Engineer: Which surface of the target, a redoxin domain-containing protein from Chloroflexota, does this 91-residue minibinder cover? Here is where we begin.

Target: MELTPKLPLHKIVPLFTLPDKHGEPLNLAKQRGRNHLALLIFGPDIQPRAYLQELAASAEAWKQLPARGLVVVPDEDSAGALGSLPFSVLIDGAGRVRNQFLPAGAVAGVFALDRYGDLYHQWLVSNAAALPSATEIDGWLQAISMQCSI

Starting binder: SIIYALSKAALKGDKEAFELLKKESKVKKADLFIYAAFGWQAQPAGNLELALFLYQALVENYKKSDDKKRYKKVAKKAKEMIKEVKEEMKQ

In silico complex, binder last:
């Protein structure tokens, strides 16, 4: 099934503020300027733990670009089930953020952003098997980092 | 995008997809970052022929692009990567 993107490429993605599992707010706009982002948004109909553990091995390599991962999950129980990860984990309890980013039929999305929040690529998936590999995400973050001059 | 699908298949070793990619990259418009993203996957995997092609296709499509400002830096980097891939191929 083909999923129709809500967000245009090469535009700044919607901004948001969400709490982490300790209740501390993280504002996406305040993340701008330094790190490119792999923004990973999961709805309630997918279990992301195994996938995110596989991606965790890439976190150190992403720092060198520089880039980081930002994970959005639907509730506190989902965040708790992830355990320790080298990514910021945010809770979208009201579902407003995932409704802005994910089209109907998508259970998750992965968004490759530059350090200013511009969207370079998105993977929209209806099942876990369709999630992008760490290598595929790496390729896009590398392509984005090539835009940076020192 | 057909360029994205063909590049992904070529990266997995589909030789027919690679031949189609060579043809379609000349006539189909695509986001040029696709060529860079797959070049960055092909090169470290040792698929140097595909990496070289992808970077070359990026540069050639950049010359025809209506959006040169968007792609200027990645095209410059692709030219550098072409040189690096050619050196790797001699090894």
């Amino acid at each position: 099934m083909e999923l129709t993107p809500k967000l245009p490429l090469h535009k700044i993605v919607p901004l948001f503020t969400l709490p982490d599992k300790h209740g501390e707010p993280l504002n996406l706009a305040k993340q701008r300027g330094r790190n490119h982002l792999a923004l990973l948004i999961f709805g309630p109909d997918i279990q992301p733990r195994a996938y995110l553990q596989e991606l965790a091995a890439s976190a150190e390599a992403w720092k060198q670009l520089p880039a980081r991962g930002l994970v959005v999950v639907p509730d506190e129980d989902s965040a708790g089930a992830l355990g320790s990860l080298p990514f910021s984990v945010l809770i979208d309890g009201a579902g407003r953020v995932r409704n802005q980013f994910l089209p109907a039929g998508a259970v998750a999305g992965v968004f490759a952003l530059d350090r200013y929040g511009d969207l370079y690529h998105q993977w929209l998936v209806s099942n876990a098997a369709a999630l992008p590999s760490a290598t595929e995400i790496d390729g896009w973050l590398q392509a984005i980092s090539m835009q940076c001059s020192i | 995008s057909i360029i994205y699908a063909l590049s992904k298949a070529a990266l997995k070793g589909d030789k027919e997809a690679f031949e189609l990619l060579k043809k379609e990259s000349k006539v189909k418009k695509a986001d040029l970052f696709i060529y860079a993203a797959f070049g960055w996957q092909a090169q470290p995997a040792g698929n140097l022929e595909l990496a070289l092609f992808l970077y070359q296709a990026l540069v050639e499509n950049y010359k025809k692009s209506d959006d040169k400002k968007r792609y200027k830096k990645v095209a410059k980097k692709a030219k550098e990567m072409i040189k690096e891939v050619k050196e790797e191929m001699k090894q």

Analyst: It covers the target helix running from Thr135 to Gln147, a strand bearing Tyr120, His121 and Trp123, and a loop with Leu9 and His10. All structures and outcomes here are computed, and none is measured.

Binder Tyr4, in helix 1, hydrogen-bonds to target His121, Trp123 and Glu136, while binder Lys8 forms a salt bridge with Glu136. From binder helix 3, Phe33, Ile34 and Ala37 gather around target Trp140. Binder helix 5 reaches target His10, Met146 and Gln147.

Engineer: The first step is D31Y+Y71L, in a binder loop and helix 5. What happens?

Analyst: The pair is predicted to bind more weakly than the starting design, which remains the parent sequence. Binder Asp31 hydrogen-bonds to target His10, and binder Tyr71 only grazes it. The variant has no reliable placement, so its contacts are unknown. Losing a compact hydrogen-bond acceptor beside the histidine may matter, but either swap could be responsible.

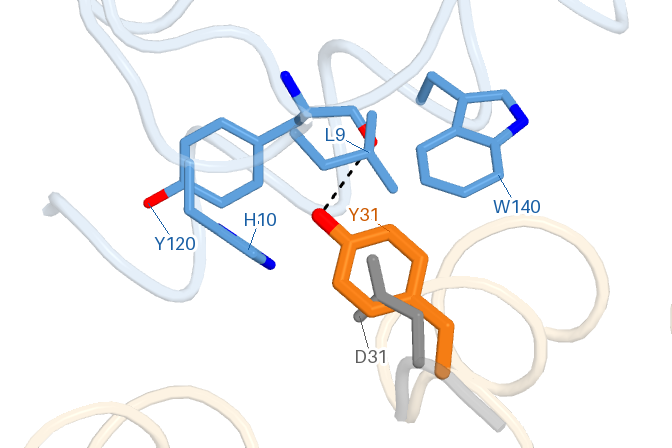
Binder swap D31Y is shown near target Leu9, His10, Tyr120 and Trp140, with the old side chain gray, the new one orange and target residues blue. These views use one predicted model apiece and draw its polar contacts as dashes; the text goes by what most predictions agree on, which may be fewer bonds.

Engineer: What about A37G+R70Y, in helices 3 and 5?

Analyst: The modelled interaction gets weaker, and the parent sequence stays. Binder Ala37 rests against target Trp140, while binder Arg70 hydrogen-bonds to target His10 and makes a backbone hydrogen bond with Gln147. Glycine removes a methyl group and tends to loosen helices, and tyrosine lacks arginine's charge and flexibility. With the variant's position uncertain, both explanations remain possible.

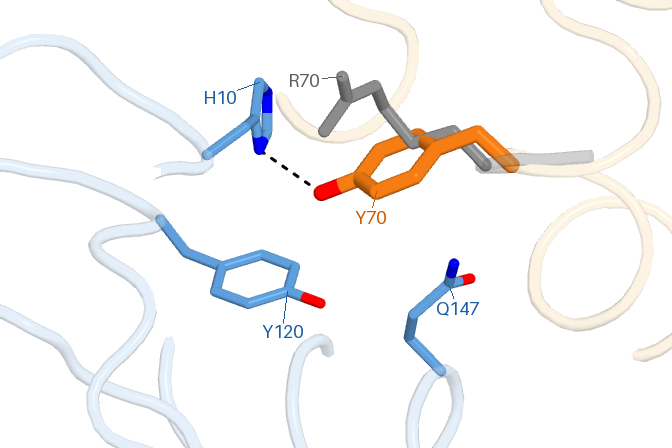
Binder swap R70Y is shown with target His10, Tyr120 and Gln147.

Engineer: How does Q56K, in helix 4, fare?

Analyst: Predicted affinity is essentially unchanged, so the swap is not kept. Neither glutamine nor lysine at binder position 56 makes lasting contact with the target, which fits the lack of effect.

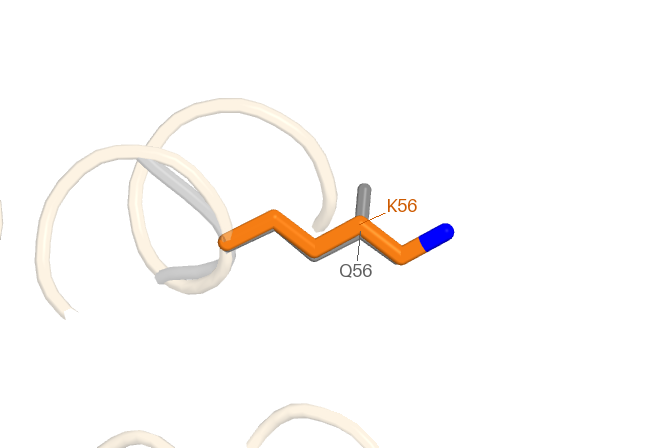
Binder swap Q56K is shown, with no target residue close enough to draw.

Engineer: What does A37Y do in helix 3?

Analyst: It is expected to reduce affinity and is dropped. Alanine's methyl group sits against target Trp140, whereas the tyrosine variant finds no dependable binding arrangement. The likely reason is that a phenol ring needs more room than this spot offers.

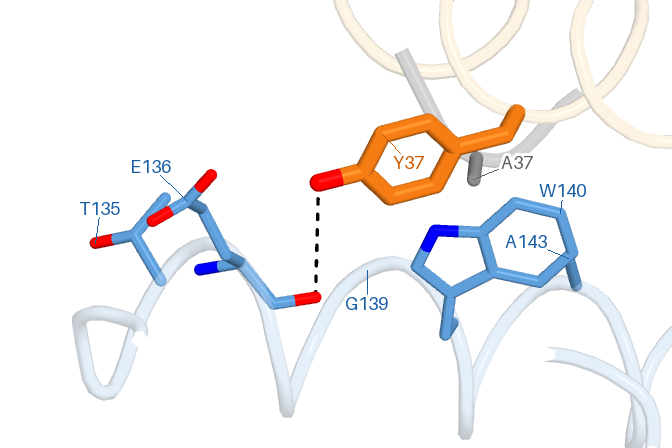
Binder swap A37Y is shown with target Thr135, Glu136, Gly139, Trp140 and Ala143.

Engineer: And Q41R+V74L, in helices 3 and 5?

Analyst: The modelled interaction gets much stronger, and this becomes the parent sequence. Binder Gln41 touches only target Thr135, but the longer, positive Arg41 also lies along Asp138 and Gly139 and forms a salt bridge with Asp138. At binder position 74, valine's backbone hydrogen bond with target Gln147 gives way to leucine resting against that residue.

Elsewhere, binder Ala37 gains contact with target Gly139 and binder Phe38 with Trp140, while some contacts fade, including binder Asp31's bond to target His10. Pairing opposite charges is a plausible source of the gain, though this step cannot separate the swaps.

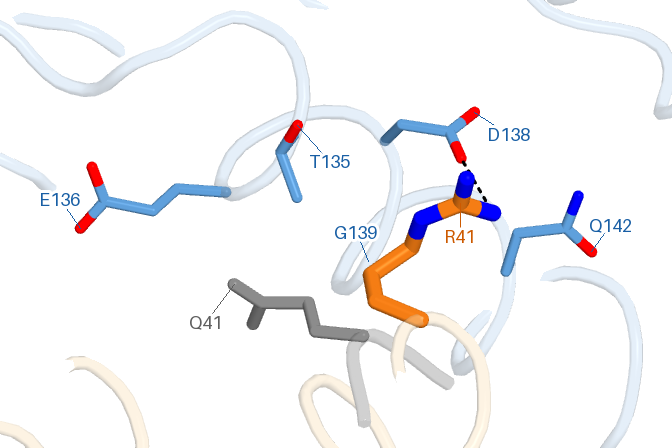
Binder swap Q41R is shown with target Thr135, Glu136, Asp138, Gly139 and Gln142.

Engineer: What follows from L74Q on that new parent sequence?

Analyst: The modelled interaction holds about level, so Leu74 stays. Leucine's contact with target Gln147 is replaced by a hydrogen bond from glutamine to the backbone of target Ala143. This position seems to accept either nonpolar packing or a polar bond.

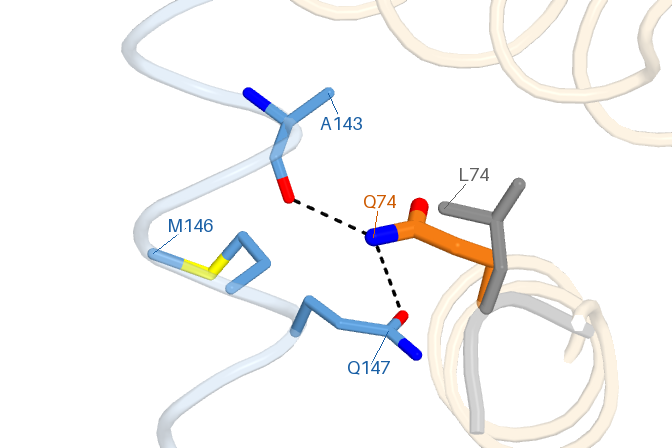
Binder swap L74Q is shown with target Ala143, Met146 and Gln147.

Engineer: Take A37Y+M81K, in helices 3 and 5. What is the result?

Analyst: That variant is predicted to bind far more weakly and is set aside. Binder Tyr37 keeps alanine's contacts with target Gly139 and Trp140 and adds Glu136, but binder Tyr4 loses its hydrogen bonds to target Trp123 and Glu136. Binder residue 81 just brushes target Met146 as either methionine or lysine. The ring may be displacing helix 1, although the pair alone cannot show that.

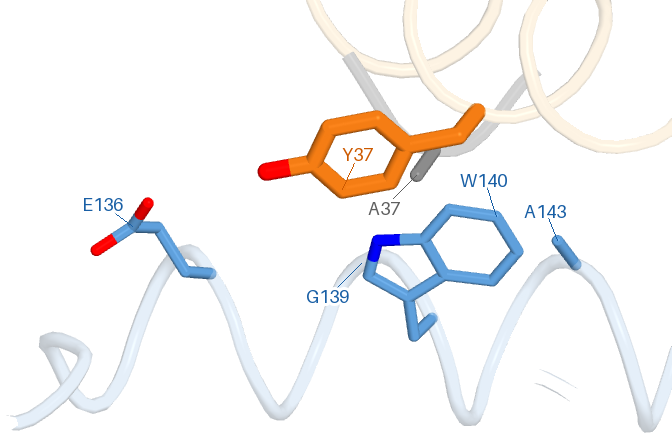
Binder swap A37Y is shown with target Glu136, Gly139, Trp140 and Ala143.

Engineer: And A37Y by itself on the same parent sequence?

Analyst: The modelled interaction gets weaker, so Ala37 remains. Tyrosine touches target Gly139 and Trp140 as alanine does, yet binder Tyr4 again loses its bonds to Trp123 and Glu136, along with its contact with Trp140. The ring alone is enough to disturb Tyr4, probably by crowding the interface.

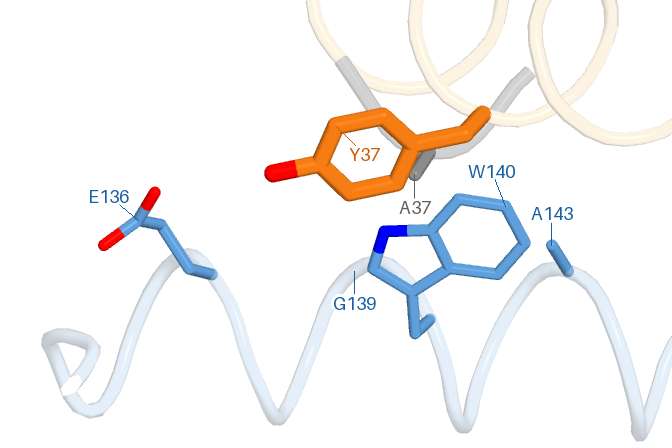
Binder swap A37Y is shown beside target Glu136, Gly139, Trp140 and Ala143.

Engineer: What about M81K by itself?

Analyst: It is expected to enhance affinity, and it joins Q41R+V74L in the parent sequence. Lysine, like methionine, only skims target Met146, and binder Phe33 takes over from Phe38 against target Trp140. These contacts do not explain the gain well, though a charged side chain may suit a position at the interface's edge. The effects are not additive, since with Tyr37 present the lysine accompanies a larger predicted loss.

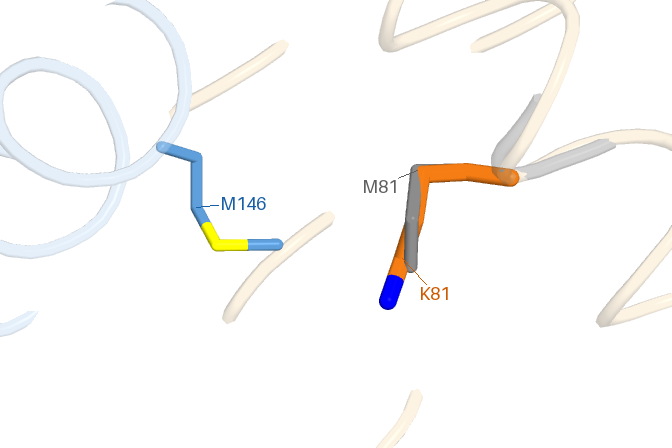
Binder swap M81K is shown with target Met146.

Engineer: How does A37R compare with that parent sequence?

Analyst: Predicted binding is far weaker, and the swap is discarded. Alanine nestles against target Gly139 and Trp140, but the arginine variant cannot be placed with confidence. A glycine lets a partner helix come very close, so arginine, like tyrosine, probably does not fit, even with the target's acidic Glu136 nearby.

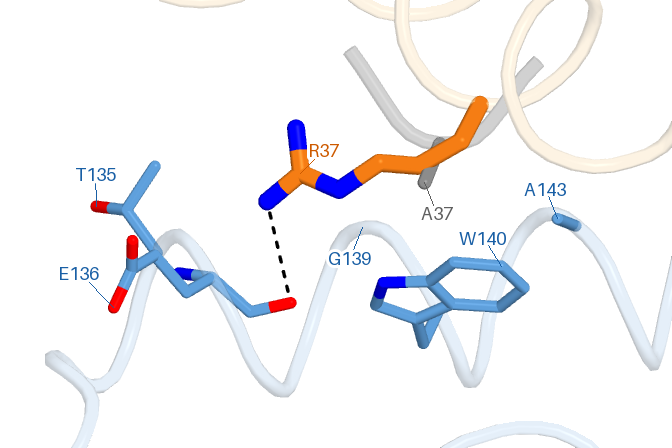
Binder swap A37R is shown with target Thr135, Glu136, Gly139, Trp140 and Ala143.

Engineer: What happens with Y4Q+R41N, in helices 1 and 3?

Analyst: Together they are expected to reduce affinity, so neither is kept. Binder Gln4 hydrogen-bonds to target His121, but gives up tyrosine's ring contact there and its bonds to Trp123 and Glu136. Binder Asn41 touches target Thr135 and bonds to its backbone, but loses arginine's Gly139 contact and Asp138 salt bridge. Both replacements are shorter, and their new hydrogen bonds apparently fail to make up for the lost reach.

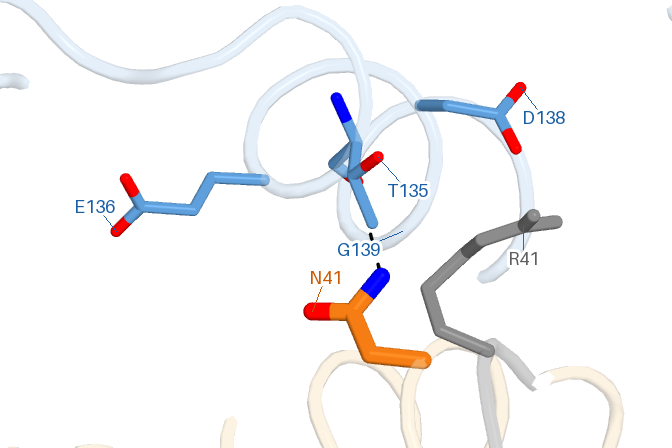
Binder swap R41N is shown with target Thr135, Glu136, Asp138 and Gly139.

Engineer: And A37F+R41A, both in helix 3?

Analyst: The modelled interaction gets much weaker, leaving the parent sequence as it is. No trustworthy arrangement emerges, so I can only reason from the old contacts. Phenylalanine puts a ring where binder Ala37 meets target Gly139 and Trp140, and alanine at 41 cannot form a salt bridge with target Asp138. Either could contribute.

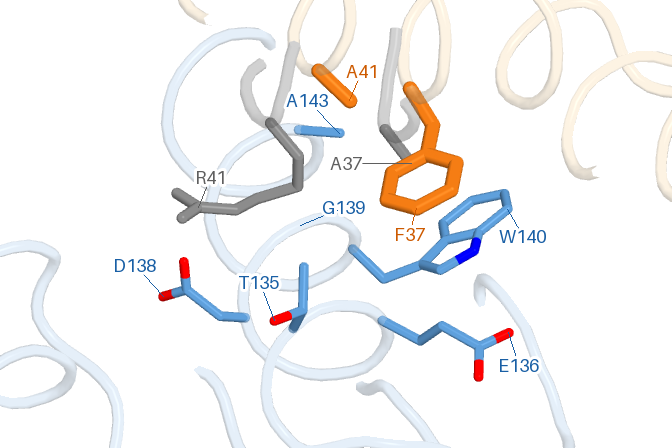
Binder swaps A37F+R41A are shown with target Thr135, Glu136, Asp138, Gly139, Trp140 and Ala143.

Engineer: R41Q+K81M restores two starting residues. How does it come out?

Analyst: It is predicted to bind much more weakly, so Arg41 and Lys81 stay. Binder Gln41 touches target Thr135 and Glu136 but lacks arginine's contacts with Asp138 and Gly139, and binder Met81 loses even lysine's faint contact with target Met146. Leu74 is still present, which suggests that it does not account for the earlier gain on its own.

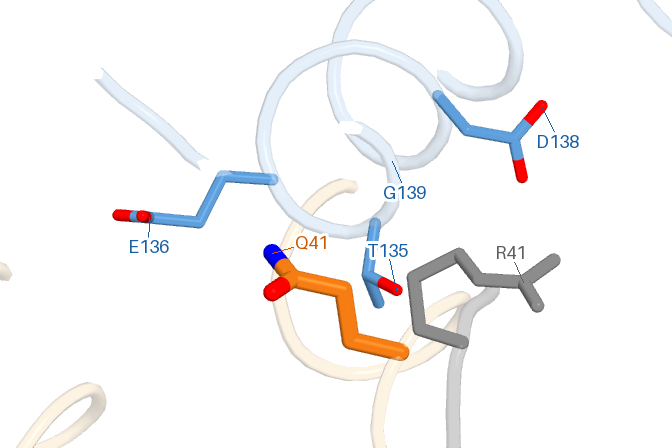
Binder swap R41Q is shown with target Thr135, Glu136, Asp138 and Gly139.

Engineer: What does P44K+Q56K, in helices 3 and 4, give?

Analyst: This pair is expected to enhance affinity greatly and becomes the parent sequence. Neither binder position touches the target consistently, before or after, so the effect looks indirect. Binder Ala36 now meets target Ala143, and binder Tyr4 and Asp31 regain hydrogen bonds to target His121 and His10, respectively. Binder Arg41 loses its packing against target Asp138.

Replacing proline may let helix 3 settle differently, and added positive charge may complement the target's acidic residues. Q56K alone makes no clear difference in the starting design, which hints at P44K, but that swap is not isolated.

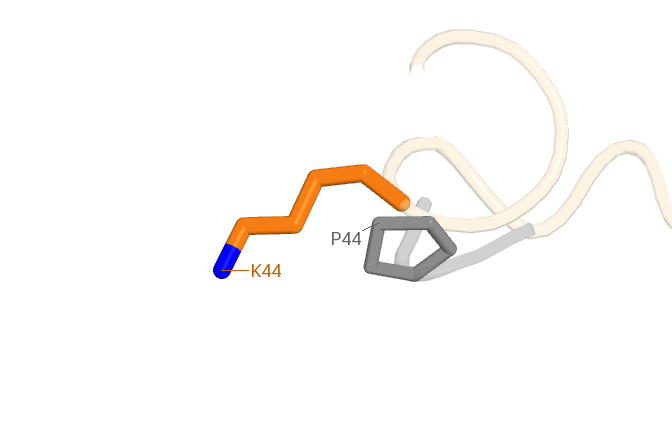
Binder swap P44K is shown, with no target residue near enough to draw.

Engineer: What about I34A+A36E, in helix 3?

Analyst: Predicted binding becomes far weaker, and both swaps are dropped. Binder Ile34 leans on target Trp140 and binder Ala36 on target Ala143, while the variant has no well-defined placement. Alanine would strip nonpolar surface from the tryptophan, and glutamate would push a charge into a snug nonpolar contact. Their shares of the loss are unknown.

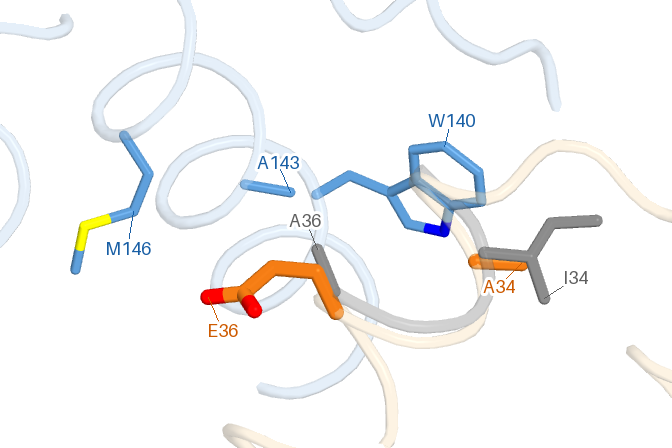
Binder swaps I34A+A36E are shown with target Trp140, Ala143 and Met146.

Engineer: Which design comes out best overall?

Analyst: The one carrying Q41R+P44K+Q56K+V74L+M81K, which has a confidently modelled interface and is predicted to bind far more tightly than the start.

Final binder: SIIYALSKAALKGDKEAFELLKKESKVKKADLFIYAAFGWRAQKAGNLELALFLYKALVENYKKSDDKKRYKKLAKKAKEKIKEVKEEMKQ

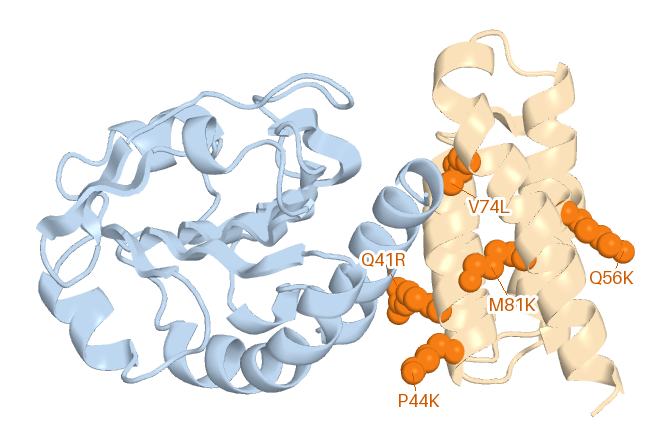
The whole final complex is shown with the target pale blue, the binder pale orange and side chains that differ from the start as orange spheres.

Engineer: So what does this target want from a binder?

Analyst: The predictions favor a close, nonpolar fit along the target helix. Binder Phe33 and Ile34 cover target Trp140, small alanines at binder positions 36 and 37 sit against Ala143 and Gly139, and binder Trp40 extends the cover to Met146. Around that core, binder Tyr4 supplies a ring and hydrogen bonds at target His121 and Trp123, binder Lys8 pairs with Glu136, and binder Asp31 and Arg70 bond to His10. Several of these residues are never varied alone, so their roles are inferred from contacts.

A long, positive arginine is favored at binder position 41, although in the final model it lies along target Thr135, Glu136 and Gly139 rather than pairing with Asp138. Position 74 accepts leucine or glutamine. Lysine is favored at 81, and at 44 and 56 as a pair, despite little direct contact. The clearest thing to avoid is bulk at position 37. Combinations that shorten residues 4 and 41, or trim Ile34 while putting a charge at 36, are also expected to reduce affinity.